Biochemist: The target is a trigger factor C-terminal domain-containing protein from unclassified Candidatus Peregrinibacteria, possibly just one domain of it. Where does our 65-residue minibinder sit?

Target: MINKKQQKTQQKTQQDIKRYDELFFELGLADLPADEKARRASEIEENIETRVISRILSAMSEEDKKLFDACKTDADIEEFFKKKNIDPAAIAMEEALNFREELIRDAAYIEGRLSALKSNKS

Starting binder: MSSESESELARVRALLEKLRREYGISEEVVRRVEEVAKIFLEGGDDDSVEIVVRLFVYVWRKVFA

Backbone model:
């Protein structure tokens, strides 16, 4: 059991790095050491998690939050979210895409400004 | 940090310990949930921090894990 947990943790870290390989390439970060890639992947995931929780909370009224708090089982929560048209998995996919697109846009914006500054040197 | 904010944080830690034991959540995930709870506390959100914690743990178990 302890060995399975350690193996699962190491596999998750490797999967996290591989999951973001294309993003790292797009950001010019493909050559980062593996420990730096793991740190960056963890920061990306933390940002996505915070966005997801914020968005779900924003979708709930005060009455909705009381109903959520009264749920006793996972089945109760699933039914509550279904009735309120809240889909946490879909929200997570959307926020992951949104955050990745923001990172790519930020990198492209910086590159565009550098190119414009070089062209306008006096 | 005010003494009311520290009292709320103590309640968060107690709830997280209960949920950690109940669902077998790693200490790393507990720390992440605590960090998120602090953000909502510092933002002056009227939401109960207990609702934030319960929601994060549920979503983590079903989506992020």
């Amino acid at each position: 059991m302890i060995n399975k947990k350690q193996q699962k943790t190491q596999q998750k870290t490797q999967q996290d790095i591989k999951r973001y390989d294309e993003l790292f390439f797009e950001l010019g970060l493909a050559d980062l050491p593996a420990d730096e890639k793991a740190r960056r992947a963890s920061e990306i995931e933390e940002n996505i998690e915070t966005r997801v929780i914020s968005r779900i909370l924003s979708a709930m009224s005060e009455e909705d939050k009381k109903l959520f708090d009264a749920c006793k089982t996972d089945a109760d929560i699933e039914e509550f979210f279904k009735k309120k048209n809240i889909d946490p998995a879909a929200i997570a996919m959307e926020e992951a895409l949104n955050f990745r697109e923001e990172l790519i846009r930020d990198a492209a914006y910086i590159e565009g400004r550098l190119s414009a500054l070089k062209s306008n040197k006096s | 940090m005010s003494s009311e904010s520290e009292s709320e944080l103590a309640r968060v830690r107690a709830l997280l310990e209960k949920l950690r034991r109940e669902y077998g959540i790693s200490e790393e995930v507990v720390r992440r949930v605590e960090e998120v709870a602090k953000i909502f506390l510092e933002g002056g959100d009227d939401d109960s921090v207990e609702i934030v914690v319960r929601l994060f743990v549920y979503v983590w178990r079903k989506v992020f894990a």

Structural biologist: On a helical surface. The target offers a hydrophobic patch around Ile53, Ile56, Leu57, Phe68 and Phe81, bordered by acids such as Glu45, Glu49, Asp69 and Asp74. The binder meets it with helices 2 and 3. Structures and outcomes here are computed, with a prediction model's interface score standing in for any assay.

Biochemist: What happens with isoleucine 51 to valine, tyrosine 58 to lysine and lysine 62 to glutamine?

Structural biologist: The predicted effect is strongly negative. In the starting binder's helix 3, Ile51 rests against the target's Lys65, Phe68 and Asp69, Tyr58 against Asp74, Ile77 and Phe81, and Lys62 forms a salt bridge with Asp74. The mutant has no reliable placement, so losing the ring and the bridge is only a possible explanation.

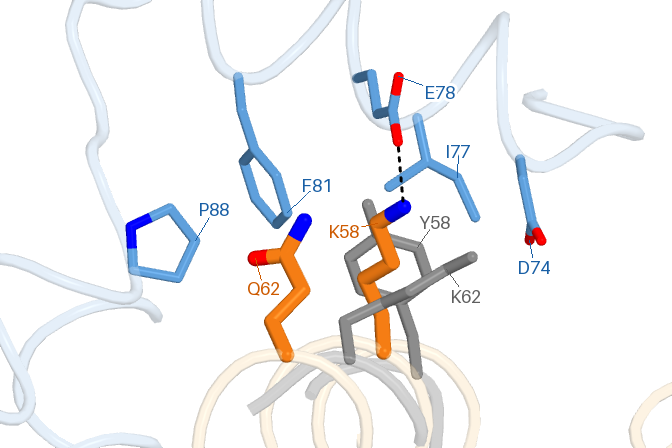
Tyrosine 58 to lysine and lysine 62 to glutamine near the target's Asp74, Ile77 and Phe81, with old side chains gray, new ones orange and target residues blue. The close-ups each come from a single predicted structure, whose polar contacts are dashed; a bond that most other predictions lack is treated as absent in the text.

Biochemist: And leucine 55 to histidine with tyrosine 58 to phenylalanine?

Structural biologist: That pair is predicted to be very harmful. The binder's Leu55, in helix 3, normally nestles among the target's Ile53, Ile56, Leu57, Phe68 and Phe81. A polar histidine probably suits that greasy pocket poorly, but Tyr58 also loses its hydroxyl, and the pose is too uncertain to separate the two.

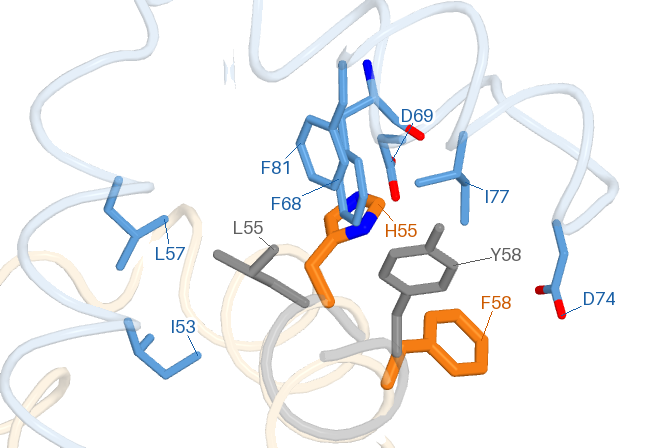
Leucine 55 to histidine and tyrosine 58 to phenylalanine, overlaid on the earlier pose near the target's Ile53, Phe68 and Phe81.

Biochemist: How about arginine 32 to lysine and leucine 55 to isoleucine?

Structural biologist: These are predicted to be tolerated, with no real gain, so the starting design stays. On binder helix 2, Arg32 bridges the target's Glu45 and Glu49, while lysine reaches only Glu49. Ile55 keeps Ile56 and Phe68 and adds Met60, but leaves Ile53, Leu57 and Phe81. The binder's Arg54 also loses its bridge to Asp69. Preserving charge and hydrophobicity may be enough here.

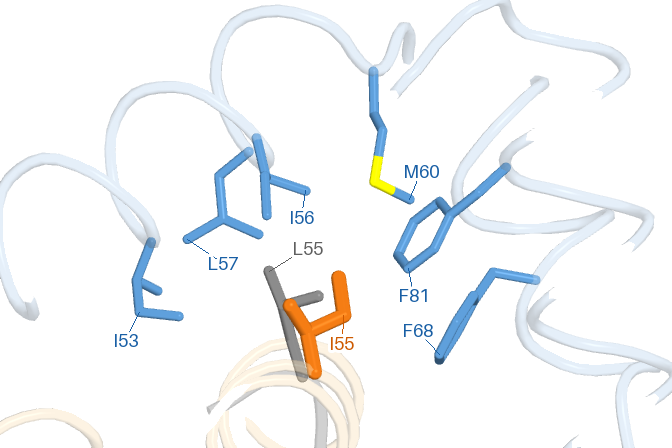
Leucine 55 to isoleucine among the target's Ile56, Met60 and Phe68.

Biochemist: What about arginine 32 to histidine, serine 48 to aspartate and arginine 54 to isoleucine?

Structural biologist: The predicted effect is positive, and all three carry forward as the best design so far. His32 gives up the salt bridges but lies against the target's Glu46 and Glu49, hydrogen-bonding to the latter. In helix 3, where Ser48 had no stable partner, Asp48 pairs with the target's Lys65, despite the like charge of nearby Glu62. Ile54 trades the Asp69 bridge for contact with Phe68. The new ion pair and hydrophobic cover could both help, though neither is tested alone.

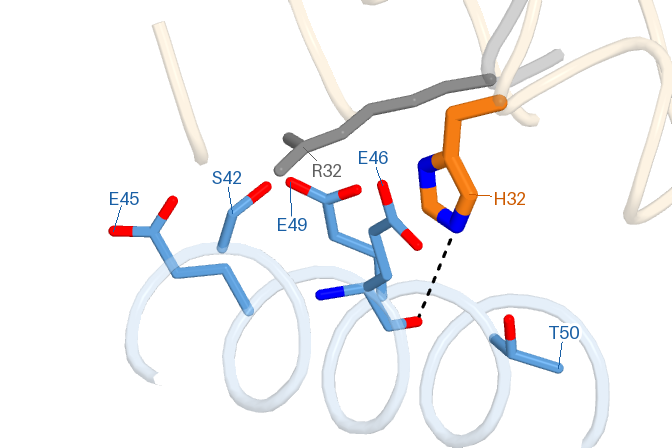
Arginine 32 to histidine beside the target's Glu45, Glu46 and Glu49.

Biochemist: On that background, what do glutamate 35 to leucine and lysine 62 to arginine do?

Structural biologist: They are expected to reduce affinity sharply. Leu35, on binder helix 2, removes a like charge near the target's Glu46 but finds no partner. Arg62 loses lysine's bridge to Asp74 and only grazes Glu78, while His32 stops resting on Glu49. Keeping a positive charge at 62 seems insufficient if it misses Asp74.

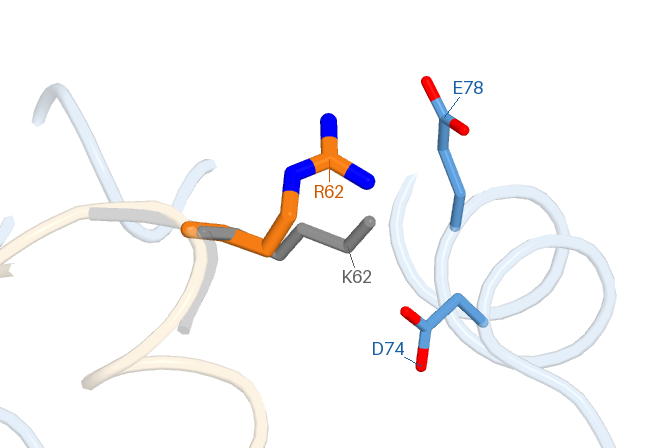
Lysine 62 to arginine near the target's Asp74 and Glu78.

Biochemist: What comes of phenylalanine 40 to tryptophan plus leucine 55 to lysine?

Structural biologist: This mutant is far inferior by the score. The binder's Phe40, on helix 2, had touched the target's Leu57, and Leu55 had filled the hydrophobic pocket. No dependable pose emerges. Burying lysine's charge would plausibly be costly, though the bulkier tryptophan may contribute.

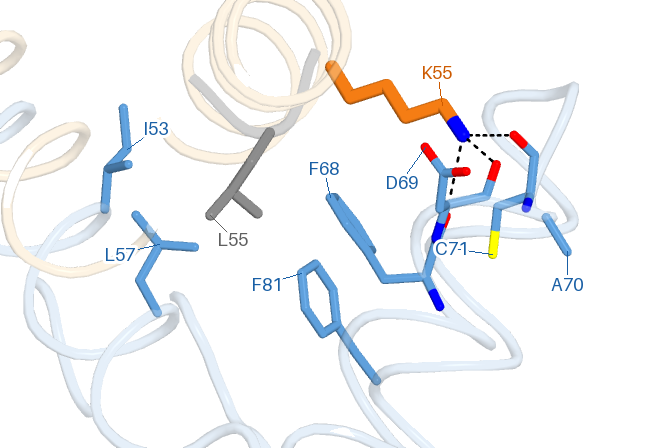
Leucine 55 to lysine near the target's Ile53, Leu57, Phe68 and Phe81.

Biochemist: And histidine 32 to arginine with phenylalanine 56 to tyrosine?

Structural biologist: They are expected to enhance affinity, and this becomes the best design so far. Where histidine had no salt bridge, the restored Arg32 pairs with the target's Glu45, Glu46 and Glu49 and hydrogen-bonds to Ser42. Tyr56, in helix 3, keeps phenylalanine's contacts with Glu49 and Ile53 and adds a hydrogen bond to Glu49. Both edits offer donors to an acidic cluster, which probably explains their joint gain.

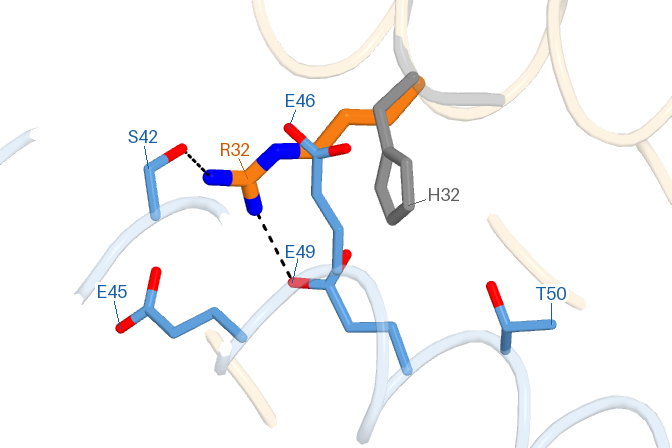
Histidine 32 to arginine facing the target's Ser42, Glu45, Glu46 and Glu49.

Biochemist: How do isoleucine 51 to glutamine, tyrosine 58 to histidine and lysine 62 to asparagine compare with that?

Structural biologist: They are predicted to be severely damaging. The binder's Gln51 leaves the target's Lys65 and hydrogen-bonds to Asp69. His58 keeps tyrosine's neighbors and hydrogen-bonds to Asp74 and Glu78, which Asn62 merely brushes. These new bonds apparently cannot make up for the lost Asp74 salt bridge and reduced hydrophobic surface.

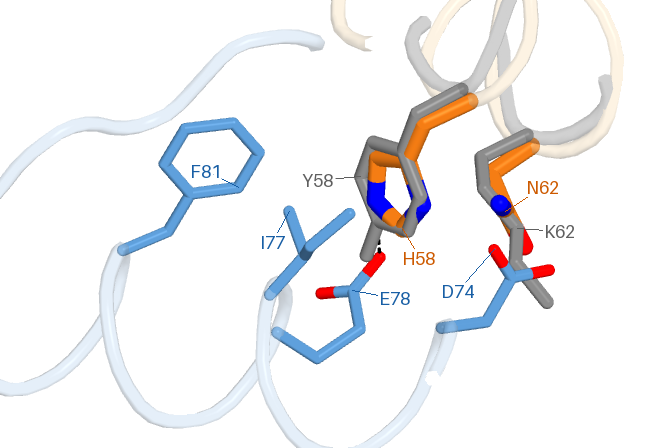
Tyrosine 58 to histidine and lysine 62 to asparagine near the target's Asp74, Ile77, Glu78 and Phe81.

Biochemist: What of isoleucine 51 to valine, isoleucine 54 to leucine and tyrosine 58 to glutamate?

Structural biologist: The predicted effect is heavily negative. Both binder isoleucines had covered the target's Phe68, and Tyr58 had lain on Asp74, Ile77 and Phe81. The model cannot place this mutant with confidence. Glutamate could be repelled by Asp74 while leaving the hydrophobic residues uncovered, but the other edits may matter too.

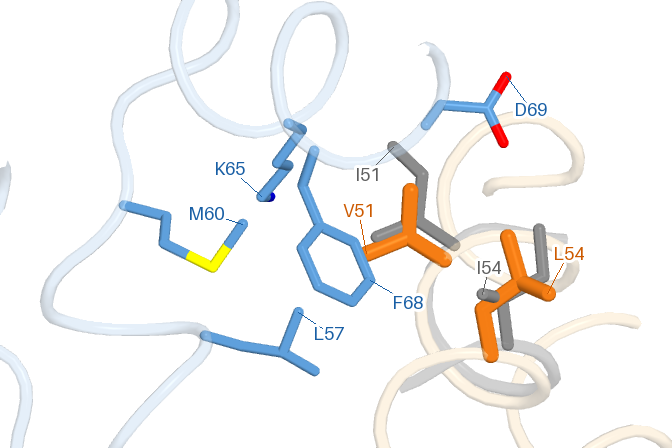
Isoleucine 51 to valine and isoleucine 54 to leucine near the target's Lys65, Phe68 and Asp69.

Biochemist: And valine 12 to alanine together with leucine 55 to isoleucine?

Structural biologist: That mutant is inferior by the score. Binder position 12, in helix 1, has no lasting target contact either way. Ile55 gains the target's Met60 but loses Ile53 and Leu57, and the binder's Phe64 slips off Ile48 and Ala92. Since a mutant with Ile55 was tolerated earlier, the background or an effect of alanine on the fold may matter.

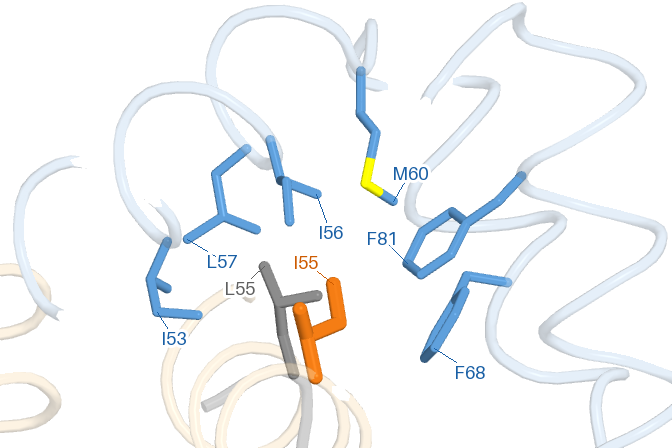
Leucine 55 to isoleucine near the target's Ile53, Leu57, Met60 and Phe81.

Biochemist: What if leucine 55 to isoleucine comes with alanine 65 to proline?

Structural biologist: The combination is predicted to be highly harmful. Ile55 again misses the target's Ile53 and Leu57, this time without gaining Met60. The binder also loses its Arg31 bridge to Glu46 and its Arg32 bond to Ser42. Neither residue at 65, in the terminal loop, holds on to the target, so the contacts don't fully explain so large a drop.

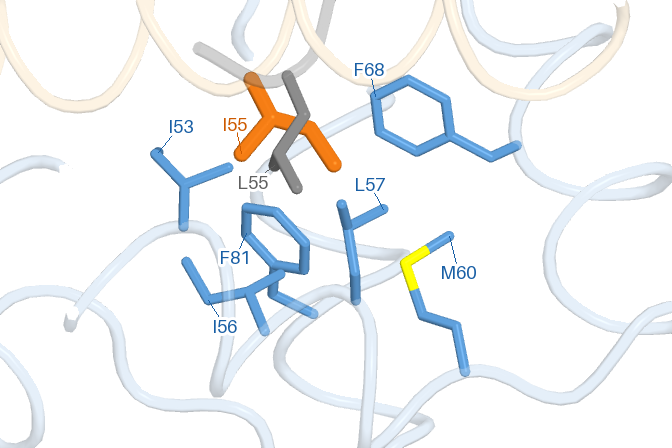
Leucine 55 to isoleucine beside the target's Ile56, Phe68 and Phe81.

Biochemist: How do valine 36 to glutamine and isoleucine 39 to arginine fare?

Structural biologist: They are predicted to be harmless but no improvement, so they are not kept. On binder helix 2, Val36 only skimmed the target's Thr50. Gln36 lies against Thr50 and Ile53 and hydrogen-bonds to Ser54 and the Thr50 backbone. Arg39 just reaches Thr50, where isoleucine had no steady partner. Perhaps the new bonds only replace those to water.

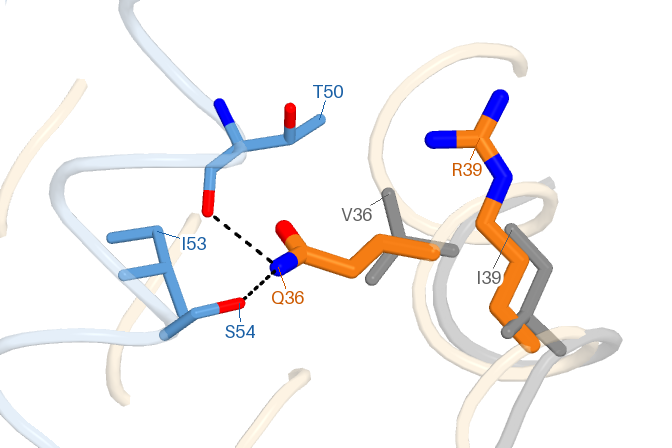
Valine 36 to glutamine and isoleucine 39 to arginine near the target's Thr50, Ile53 and Ser54.

Biochemist: What about arginine 31 to aspartate, tyrosine 56 to isoleucine and valine 63 to phenylalanine?

Structural biologist: Expect a large reduction in affinity. Asp31, on binder helix 2, forfeits the bridge to the target's Glu46. Ile56 keeps Ile53 but loses Glu49. Phe63, late in helix 3, adds Ala92 to valine's contacts with Pro88 and Ala89. The weakened hold on the glutamates may outweigh that addition, and Leu55 also leaves the target's Phe81.

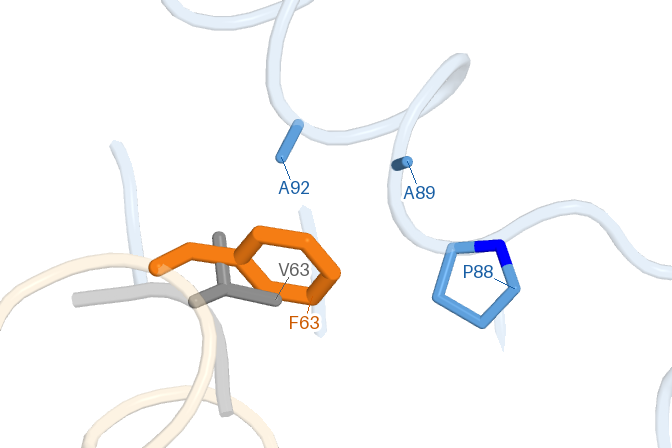
Valine 63 to phenylalanine beside the target's Pro88, Ala89 and Ala92.

Biochemist: And aspartate 48 to tryptophan with valine 59 to tryptophan?

Structural biologist: The predicted effect is negative, by a wide margin. In binder helix 3, Asp48 had paired with the target's Lys65 and Val59 had sat against Ile53. No trustworthy pose remains. One tryptophan removes a complementary charge, and the other may be too big for valine's space.

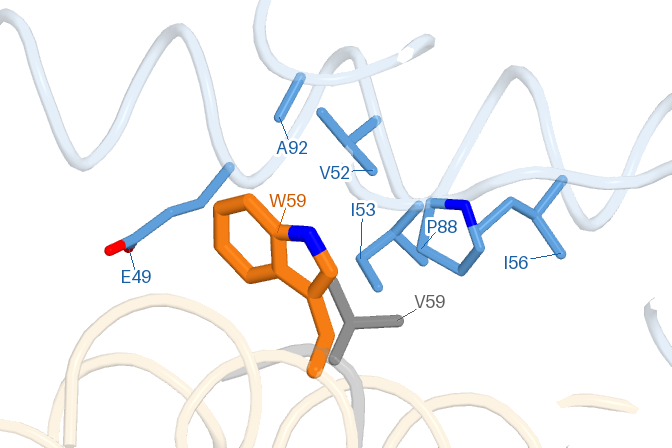
Valine 59 to tryptophan near the target's Val52, Ile53, Ile56 and Pro88.

Biochemist: What follows from arginine 32 to glycine and isoleucine 51 to leucine?

Structural biologist: These are predicted to be damaging. Gly32 abandons all of arginine's contacts with the target's Ser42 and glutamates, and the binder's Arg31 loses Glu46. Leu51 keeps Lys65 and Phe68 and adds Met60. Glycine, which also tends to destabilize helices, is the likelier cause.

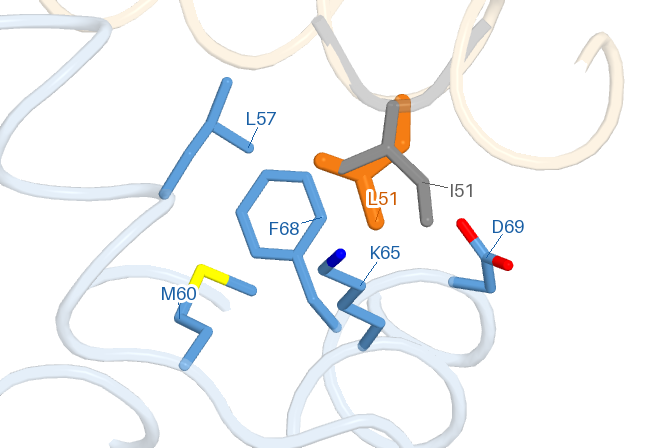
Isoleucine 51 to leucine among the target's Met60, Lys65 and Phe68.

Biochemist: And valine 52 to alanine, tyrosine 56 to lysine and phenylalanine 64 to tyrosine?

Structural biologist: By the score, that is much inferior. Along binder helix 3, Ala52 hardly reaches the target's Leu57, which valine had pressed against. Lys56 keeps Ile53 and swaps the Glu49 hydrogen bond for a salt bridge. Tyr64 retains Glu49 but loses phenylalanine's contacts with Ile48, Val52 and Ala92. The lost hydrophobic packing probably costs more than the bridge supplies.

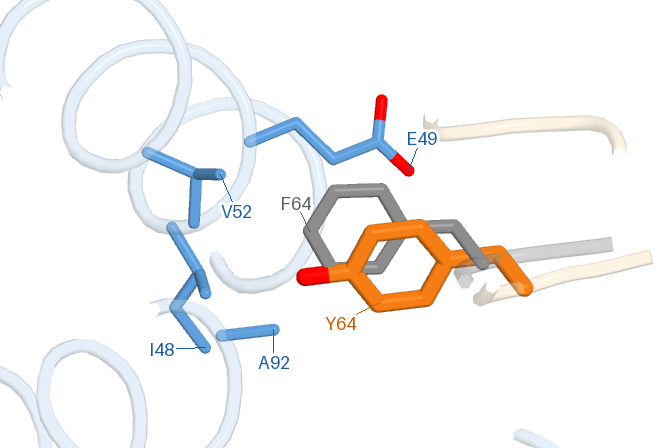
Phenylalanine 64 to tyrosine near the target's Ile48, Glu49, Val52 and Ala92.

Biochemist: Which design is best overall?

Structural biologist: The one that differs from the start by serine 48 to aspartate, arginine 54 to isoleucine and phenylalanine 56 to tyrosine, with Arg32 restored. It is superior to the start by the score, and its interface is confidently predicted.

Final binder: MSSESESELARVRALLEKLRREYGISEEVVRRVEEVAKIFLEGGDDDDVEIVVILYVYVWRKVFA

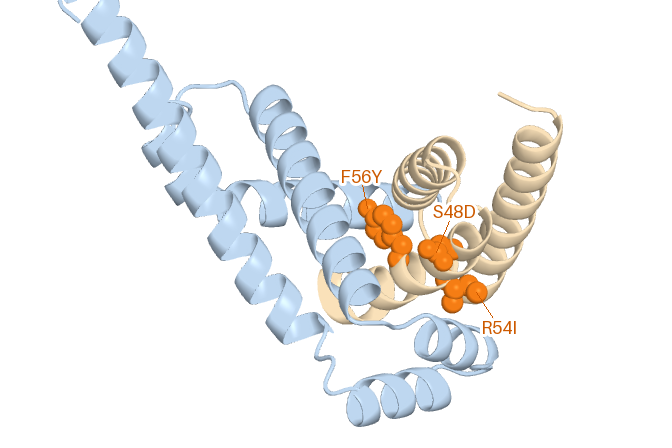
The final complex, with the target pale blue, the binder pale orange and side chains that differ from the start as orange spheres.

Biochemist: So what does this target want from a binder?

Structural biologist: The predictions favor a hydrophobic helix face bordered by matching charges. The binder's Leu55 fills the central pocket, Ile51 and Ile54 cover the target's Phe68, and Phe40 and Val52 meet Leu57. Compact Val59 sits on Ile53, Val63 on Pro88 and Ala89, and aromatic Tyr58 and Phe64 cover the patch's edges.

Around that face, they favor binder Arg31, Arg32 and Tyr56 toward the glutamate cluster, Arg61 and Lys62 toward Asp74, and Asp48 toward Lys65. They argue against polar or charged residues at 55, great bulk at 59, glycine at 32, and replacing Tyr58 or Lys62. Because the edits come in groups, these preferences for individual positions remain inferences.